Student: The target is Immunity protein 8 of a polymorphic toxin system from Actinomycetes, possibly a single domain of it: MINGGRAALKSLDLDPDPSTLPGDPSEFALIARMIVGPPDSPGEESFDVTVCSPEWLAKTCREVGGIYNARHHVVVRVEDFDVRKLRAWLAARVNEVEADTWSEIGERLGRVGYWEFEDYRT

The starting design is a 63-residue minibinder: ESMEELDRLSEELIEVDAPFMGPERRRVLLANLRMARRRAEQGGLESEIADVRRRIARLRAAQ

A model of the two together, with the target as the first chain:
Amino acid sequence: MINGGRAALKSLDLDPDPSTLPGDPSEFALIARMIVGPPDSPGEESFDVTVCSPEWLAKTCREVGGIYNARHHVVVRVEDFDVRKLRAWLAARVNEVEADTWSEIGERLGRVGYWEFEDYRT
Amino acid sequence: ESMEELDRLSEELIEVDAPFMGPERRRVLLANLRMARRRAEQGGLESEIADVRRRIARLRAAQ
């Protein structure tokens, strides 16, 4: 009898491709798109995280007037950025989510990333 | 049929979605479309076209 589930990260795609980033950017940001679903079935839910440097965040905050909601952001120092480490970290954040329904799992994942259909709910 | 169709649908999605977007949603959408284009170049074109059409249809239905 299954009344809930555990979330699993099915895939991760990054934009821009990290290999195309300048070798010395102090200000960088990329979007990490996660596909998430139950461990035993294909993933269908998309959540996006902005992965950025402290310098990028400070610049963005200034550009928007000094108050910026960084709800779905992960801050990483440029010198510590590693795609494999990021993937493992995000997978762990997803894997620790467990709830009685998939609706509750989706709500908790919304604390980590921007849900693609956030604004389409009735 | 083609990458041109994907590009056209992407522009349409941006136009349909843009009036209701904040900066976060816009940034995410543009990145998602670039990712979709890269995947289409790697052999997933029809799937990516279908996904963009679905997103447009759902957004219009939500008006």
């Amino acid at each position: 009898m299954i009344n809930g589930g555990r979330a699993a990260l099915k895939s991760l795609d990054l934009d821009p491709d990290p290999s195309t980033l300048p070798g010395d950017p102090s200000e960088f940001a990329l979007i990490a798109r996660m596909i998430v679903g139950p461990p035993d079935s294909p993933g269908e839910e998309s959540f996006d995280v902005t992965v950025c440097s402290p310098e990028w965040l400070a610049k963005t905050c200034r550009e928007v007037g000094g108050i910026y909601n960084a709800r779905h952001h992960v801050v990483v120092r440029v010198e510590d950025f590693d795609v494999r480490k990021l993937r493992a970290w995000l997978a762990a954040r997803v894997n620790e989510v467990e709830a009685d329904t998939w609706s509750e799992i989706g709500e908790r994942l919304g604390r980590v990333g921007y849900w693609e259909f956030e604004d389409y709910r009735t | 049929e083609s990458m041109e169709e994907l590009d056209r649908l992407s522009e349409e999605l941006i136009e349909v979605d843009a009036p209701f977007m904040g900066p976060e949603r816009r940034r995410v959408l543009l990145a998602n479309l670039r990712m979709a284009r890269r995947r289409a170049e790697q052999g997933g074109l029809e799937s990516e076209i279908a996904d963009v059409r679905r997103r447009i249809a759902r957004l219009r239905a939500a008006q």

Where do they meet?

Tutor: The binder's second helix lies across target strands bearing Asp13, Leu14, Asp15, Ile31, Arg33 and Asp48. Its second and third helices also reach a target loop containing Tyr114, Glu116, Phe117 and Tyr120. All structures and binding effects here are computed, and only experiments could confirm them.

Student: What happens with glutamine in place of the binder's Arg58?

Tutor: Predicted binding is about the same. Arg58, in the third helix, rests against the target's Phe117, while glutamine only grazes Phe117 and Tyr120. That packing seems dispensable. The starting design remains the reference, our best so far.

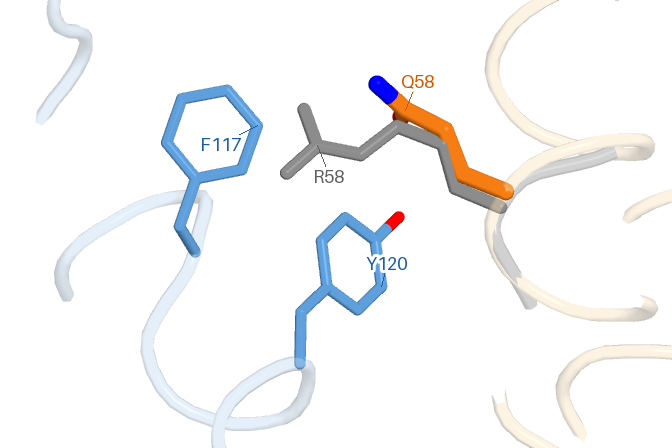
Glutamine in place of Arg58 near the target's Phe117 and Tyr120, with the old side chain gray, the new one orange and target residues blue. In every panel, a dashed line is a polar contact in that particular model; the text counts only contacts that most of the models share.

Student: And phenylalanine in place of Arg38?

Tutor: This candidate ranks worse. Arg38, in the second helix, forms a salt bridge with the target's Asp15 and a hydrogen bond to the backbone of Leu14. Phenylalanine can make neither, which may be why no reliable bound arrangement emerges.

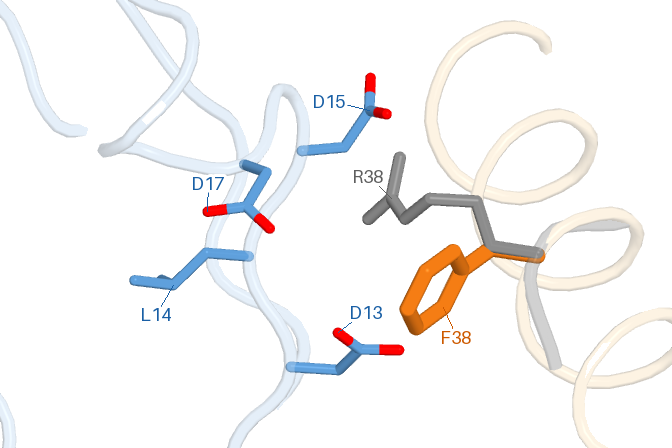
Phenylalanine in place of Arg38, overlaid on the reference pose near the target's Leu14 and Asp15.

Student: What about isoleucine in place of Arg58?

Tutor: It ranks about level with the reference, which stays. Like glutamine, isoleucine only brushes the target's Phe117. With polar and hydrophobic replacements both tolerated, this position appears undemanding.

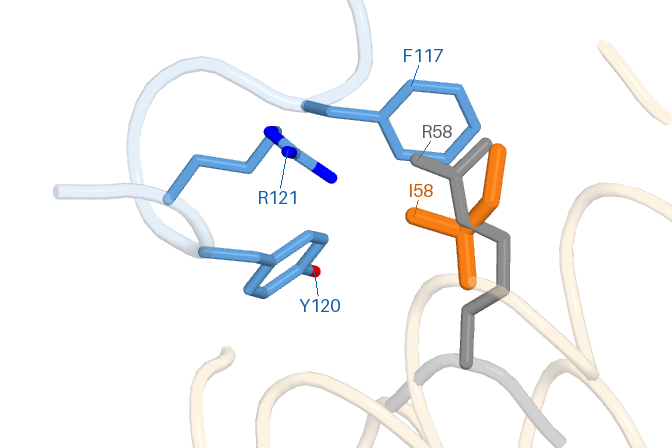
Isoleucine in place of Arg58 beside the target's Phe117 and Tyr120.

Student: How about alanine in place of the binder's Asp17, with isoleucine in place of Met35?

Tutor: Predicted binding is stronger, and this becomes the reference. Position 17, in the first helix, skims the target's Tyr120 before and after. Isoleucine, in the second helix, covers the same target residues as methionine: Asp13, Leu14, Asp15 and Arg33. The contacts don't explain the gain. Removing a negative charge near an acidic target could help, as could a less flexible side chain at 35, but neither substitution can be credited alone.

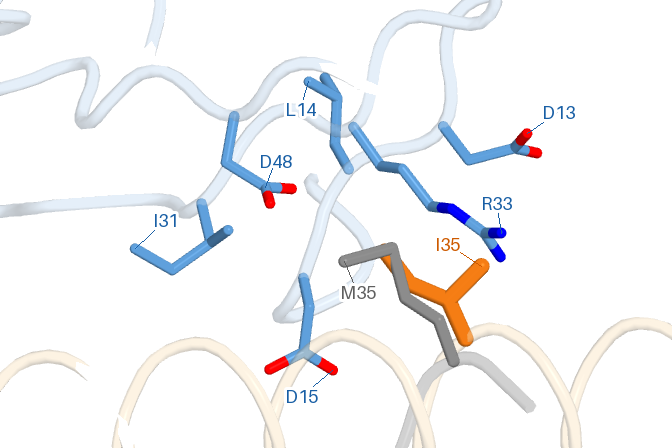
Isoleucine in place of Met35 among the target's Asp13, Leu14, Asp15 and Arg33.

Student: Suppose we put leucine in place of Arg25 and histidine in place of the binder's Ile35?

Tutor: The pair is predicted to impair binding severely, and the binder cannot be placed with confidence. Arg25, early in the second helix, lies against the target's Tyr114 in the reference, and Ile35 covers the strand around Leu14. Leucine removes a charge, while histidine brings a polar ring to a packing position. Either could be responsible.

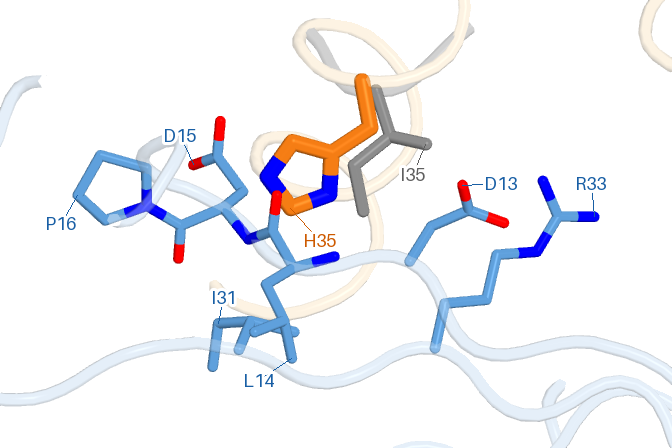
Histidine in place of the binder's Ile35, overlaid on the reference pose near the target's Leu14, Asp15 and Arg33.

Student: And tyrosine in place of both Met21 and Arg34?

Tutor: That ranks far worse, with no dependable pose. Met21, in a binder loop, hardly reaches the target's Tyr120, whereas Arg34, in the second helix, packs against and pairs with the target's Asp15. Losing that salt bridge is a plausible cause, though a ring at 21 could also interfere.

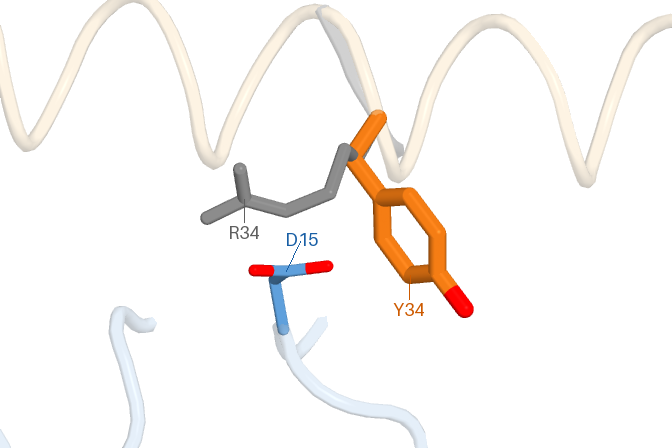
Tyrosine in place of Arg34, overlaid on the reference pose beside the target's Asp15.

Student: What does leucine in place of Ala62 do?

Tutor: It is predicted to improve binding, and the reference takes it on. Alanine, near the end of the third helix, is almost out of reach of the target's Tyr120. The longer leucine settles against it, probably burying more hydrophobic surface.

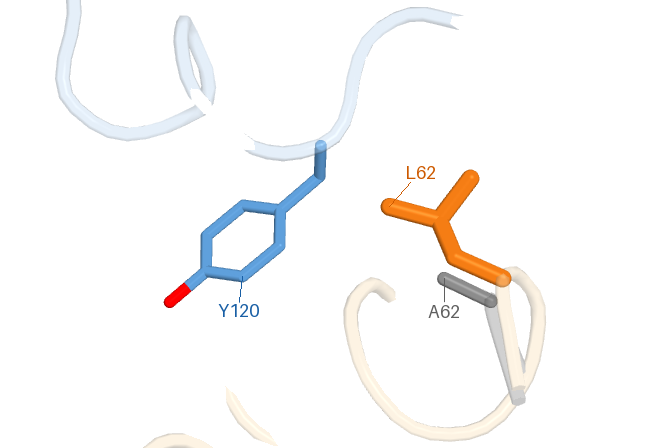
Leucine in place of Ala62 beside the target's Tyr120.

Student: What about glutamine in place of Arg25?

Tutor: Predicted binding is much weaker, and the binder's placement becomes uncertain. In the current reference, Arg25 lies against the target's Tyr114 and forms salt bridges with Asp48 and Asp119. Glutamine is shorter and neutral, so reach and positive charge may both matter. The earlier leucine lacks them too.

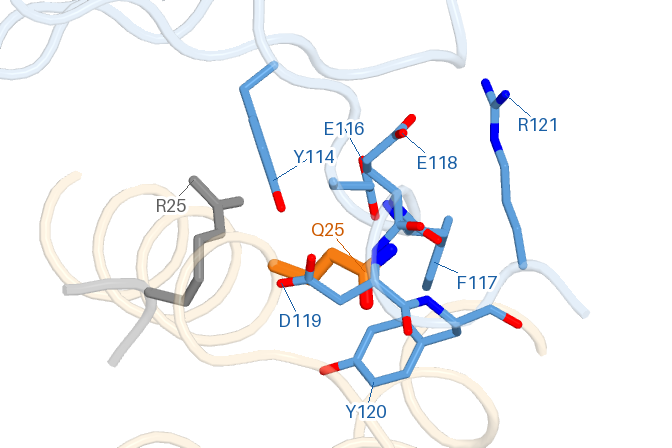
Glutamine in place of Arg25, overlaid on the reference pose near the target's Tyr114 and Asp119.

Student: And asparagine in place of Ala17, with phenylalanine in place of the binder's Ile35?

Tutor: This candidate ranks far worse and yields no trustworthy complex. Ala17 is only marginally in contact with the target's Tyr120, while Ile35 sits on the target's Asp13, Leu14 and Asp15. Crowding at 35 seems likelier, but the pair cannot settle that.

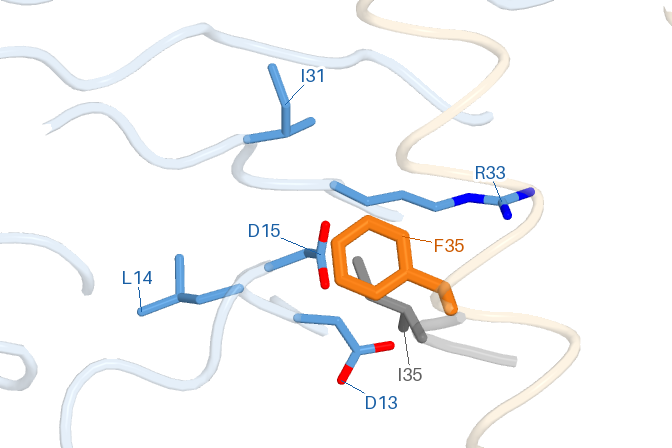
Phenylalanine in place of the binder's Ile35 near the target's Asp13, Leu14 and Asp15.

Student: Then what about phenylalanine in place of that Ile35 by itself?

Tutor: Predicted binding is again much weaker, with no convincing pose, so this substitution suffices without the asparagine. Methionine and isoleucine fit against the target strand, while every candidate with a ring here fares badly. I infer that the space suits an aliphatic side chain.

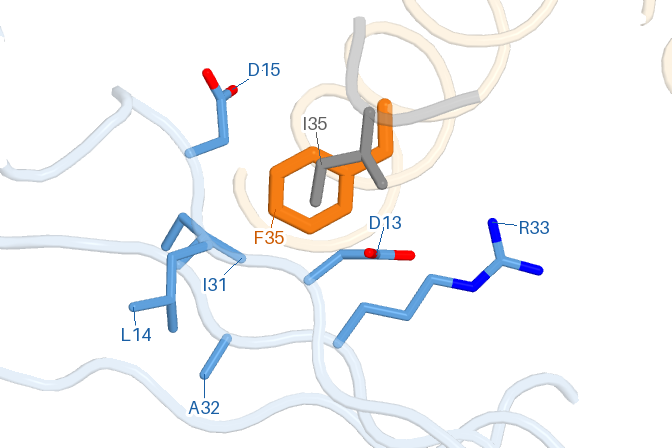
Phenylalanine alone in place of the binder's Ile35, near the target's Leu14, Asp15 and Arg33.

Student: How does leucine in place of Ala31 fare, together with asparagine in place of Leu59?

Tutor: They are predicted to impair binding greatly, leaving the pose unresolved. The binder's Ala31, in the second helix, fits against the target's Asp15 and Ile31, where leucine may be too large. Leu59, in the third helix, nestles against the target's Phe117 and Tyr120, which a polar asparagine would probably suit less well. The two effects can't be separated.

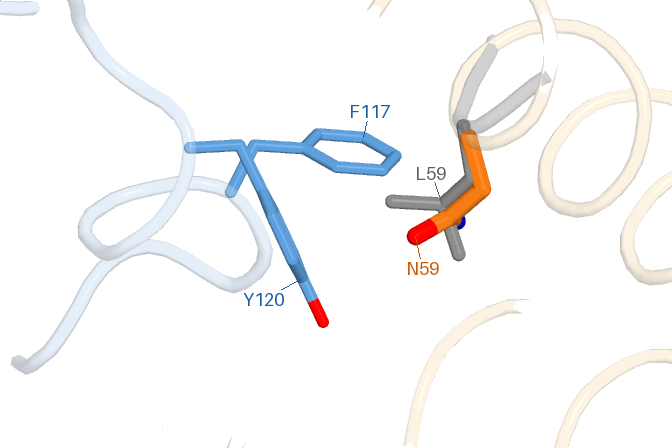
Asparagine in place of Leu59, overlaid on the reference pose near the target's Phe117 and Tyr120.

Student: What happens with arginine in place of Asp51?

Tutor: Predicted binding is much stronger, making this the new reference. Asp51, in the third helix, has no consistent target contact, whereas arginine reaches the target's Ile35. Elsewhere, the binder's Ala17 gains a backbone hydrogen bond to Tyr120, its Ile35 regains contact with Arg33, and its Arg38 meets the target's Asp17, although its Asn32 loses a hydrogen bond to Arg33.

Student: Does the new charge suit its surroundings?

Tutor: Not obviously, since it sits near the target's Arg33, also positive. However, the binder's Arg55 is no longer close to Arg33, and the wider site is acidic. The added packing and the charge reversal may together outweigh local repulsion.

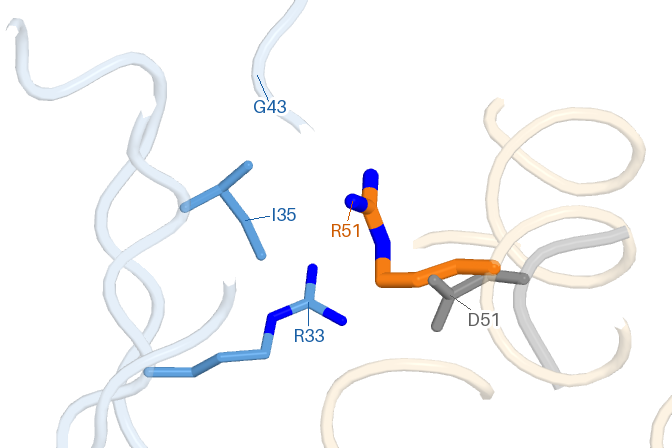
Arginine in place of Asp51 near the target's Arg33, Ile35 and Gly43.

Student: And isoleucine in place of Leu59?

Tutor: It ranks far worse, and no credible pose is found. Isoleucine is similarly hydrophobic but branches closer to the backbone, so it may not reproduce leucine's fit against the target's Phe117 and Tyr120. Shape seems to matter here.

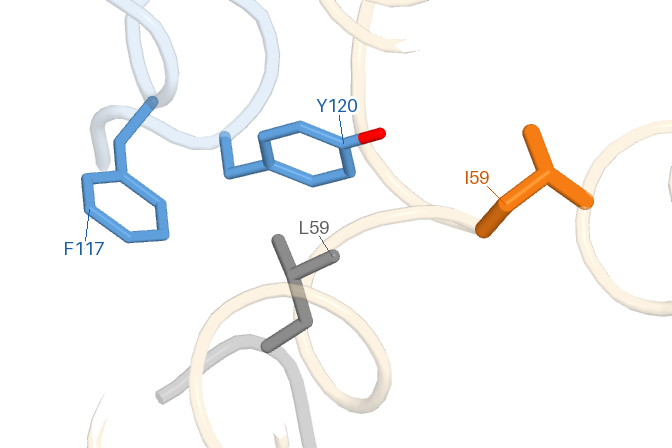
Isoleucine in place of Leu59, overlaid on the reference pose near the target's Phe117 and Tyr120.

Student: What about isoleucine in place of Ala17, with phenylalanine in place of Asn32?

Tutor: Together they are predicted to impair binding sharply. Asn32, in the second helix, packs against the target's Arg33 and hydrogen-bonds to Asp48; phenylalanine keeps only the packing. Position 17 loses its backbone hydrogen bond to the target's Tyr120, and the binder's Val28, Arg38 and Arg55 each lose some packing. Either substitution could contribute.

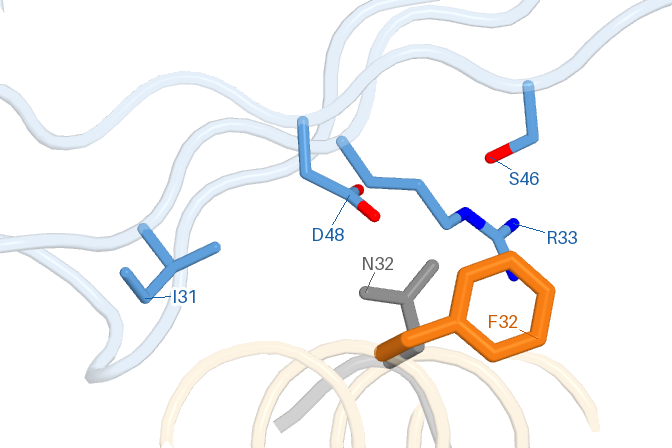
Phenylalanine in place of Asn32 near the target's Arg33 and Asp48.

Student: And threonine in place of Asn32?

Tutor: Predicted binding is far weaker. Threonine still touches the target's Arg33 but, though polar, makes no hydrogen bond to Asp48, perhaps because it is too short. The binder's Ala17 and Arg38 also lose their contacts with the target's Tyr120 and Asp17, respectively. Both replacements at 32 lose the Asp48 bond, suggesting that it helps seat the helix.

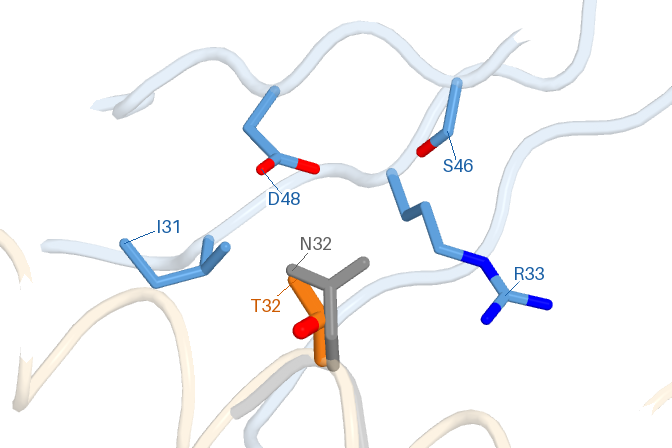
Threonine in place of Asn32 near the target's Arg33 and Asp48.

Student: How about isoleucine in place of Met21?

Tutor: Predicted binding is essentially unchanged, so the reference stays. Isoleucine packs against the target's Asp119 and Tyr120, which methionine only skims, but the backbone hydrogen bond from the binder's Ala17 to Tyr120 disappears. The gain and loss may cancel.

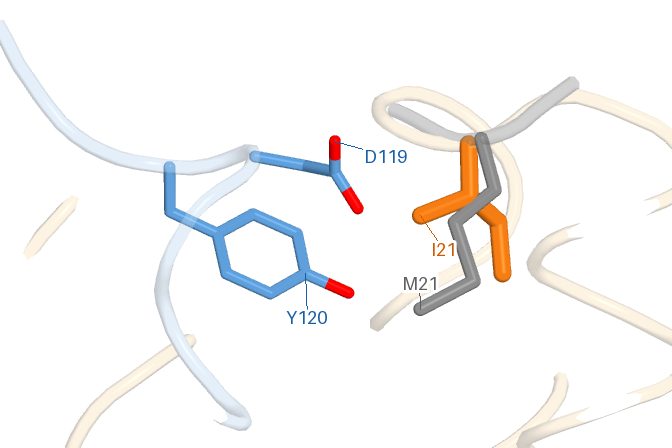
Isoleucine in place of Met21 beside the target's Asp119 and Tyr120.

Student: Which design comes out best overall?

Tutor: The one carrying Ala17, Ile35, Arg51 and Leu62, which ranks far better than the start and has a confidently predicted interface: ESMEELDRLSEELIEVAAPFMGPERRRVLLANLRIARRRAEQGGLESEIARVRRRIARLRALQ

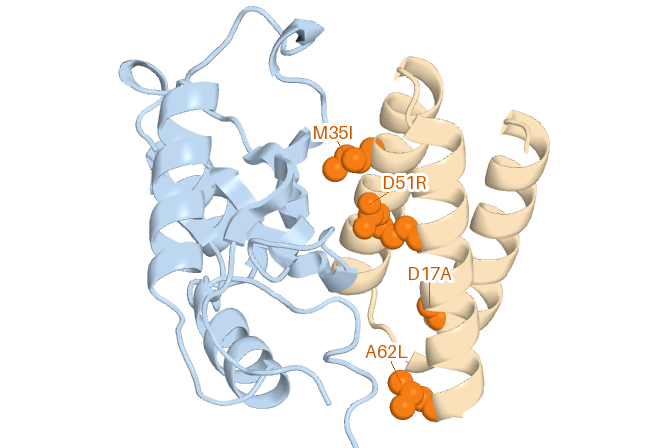
The final complex, with the target pale blue, the binder pale orange and side chains that differ from the start as orange spheres.

Student: So what does this target want from a binder?

Tutor: The predictions favor a second helix with arginines facing the target's aspartates: Arg34 and Arg38 at Asp15, and Arg39 at Asp13, though only Arg38 is tested alone. On that helix they also favor Arg25 beside the target's Tyr114, Asn32 bonding to Asp48, an aliphatic residue at 35 and, less certainly, a small one at 31.

On the third helix, they favor arginine at 51 by the target's Ile35, and leucine at 59 against Phe117 and Tyr120. Leucine at 62 also helps, although its Tyr120 contact is not evident in the final model. Position 58 tolerates glutamine or isoleucine, and 21 tolerates isoleucine. The predictions argue against rings at 35, neutral replacements for Arg25 or Arg38, losing the hydrogen bond at 32, and even the seemingly mild swap to isoleucine at 59.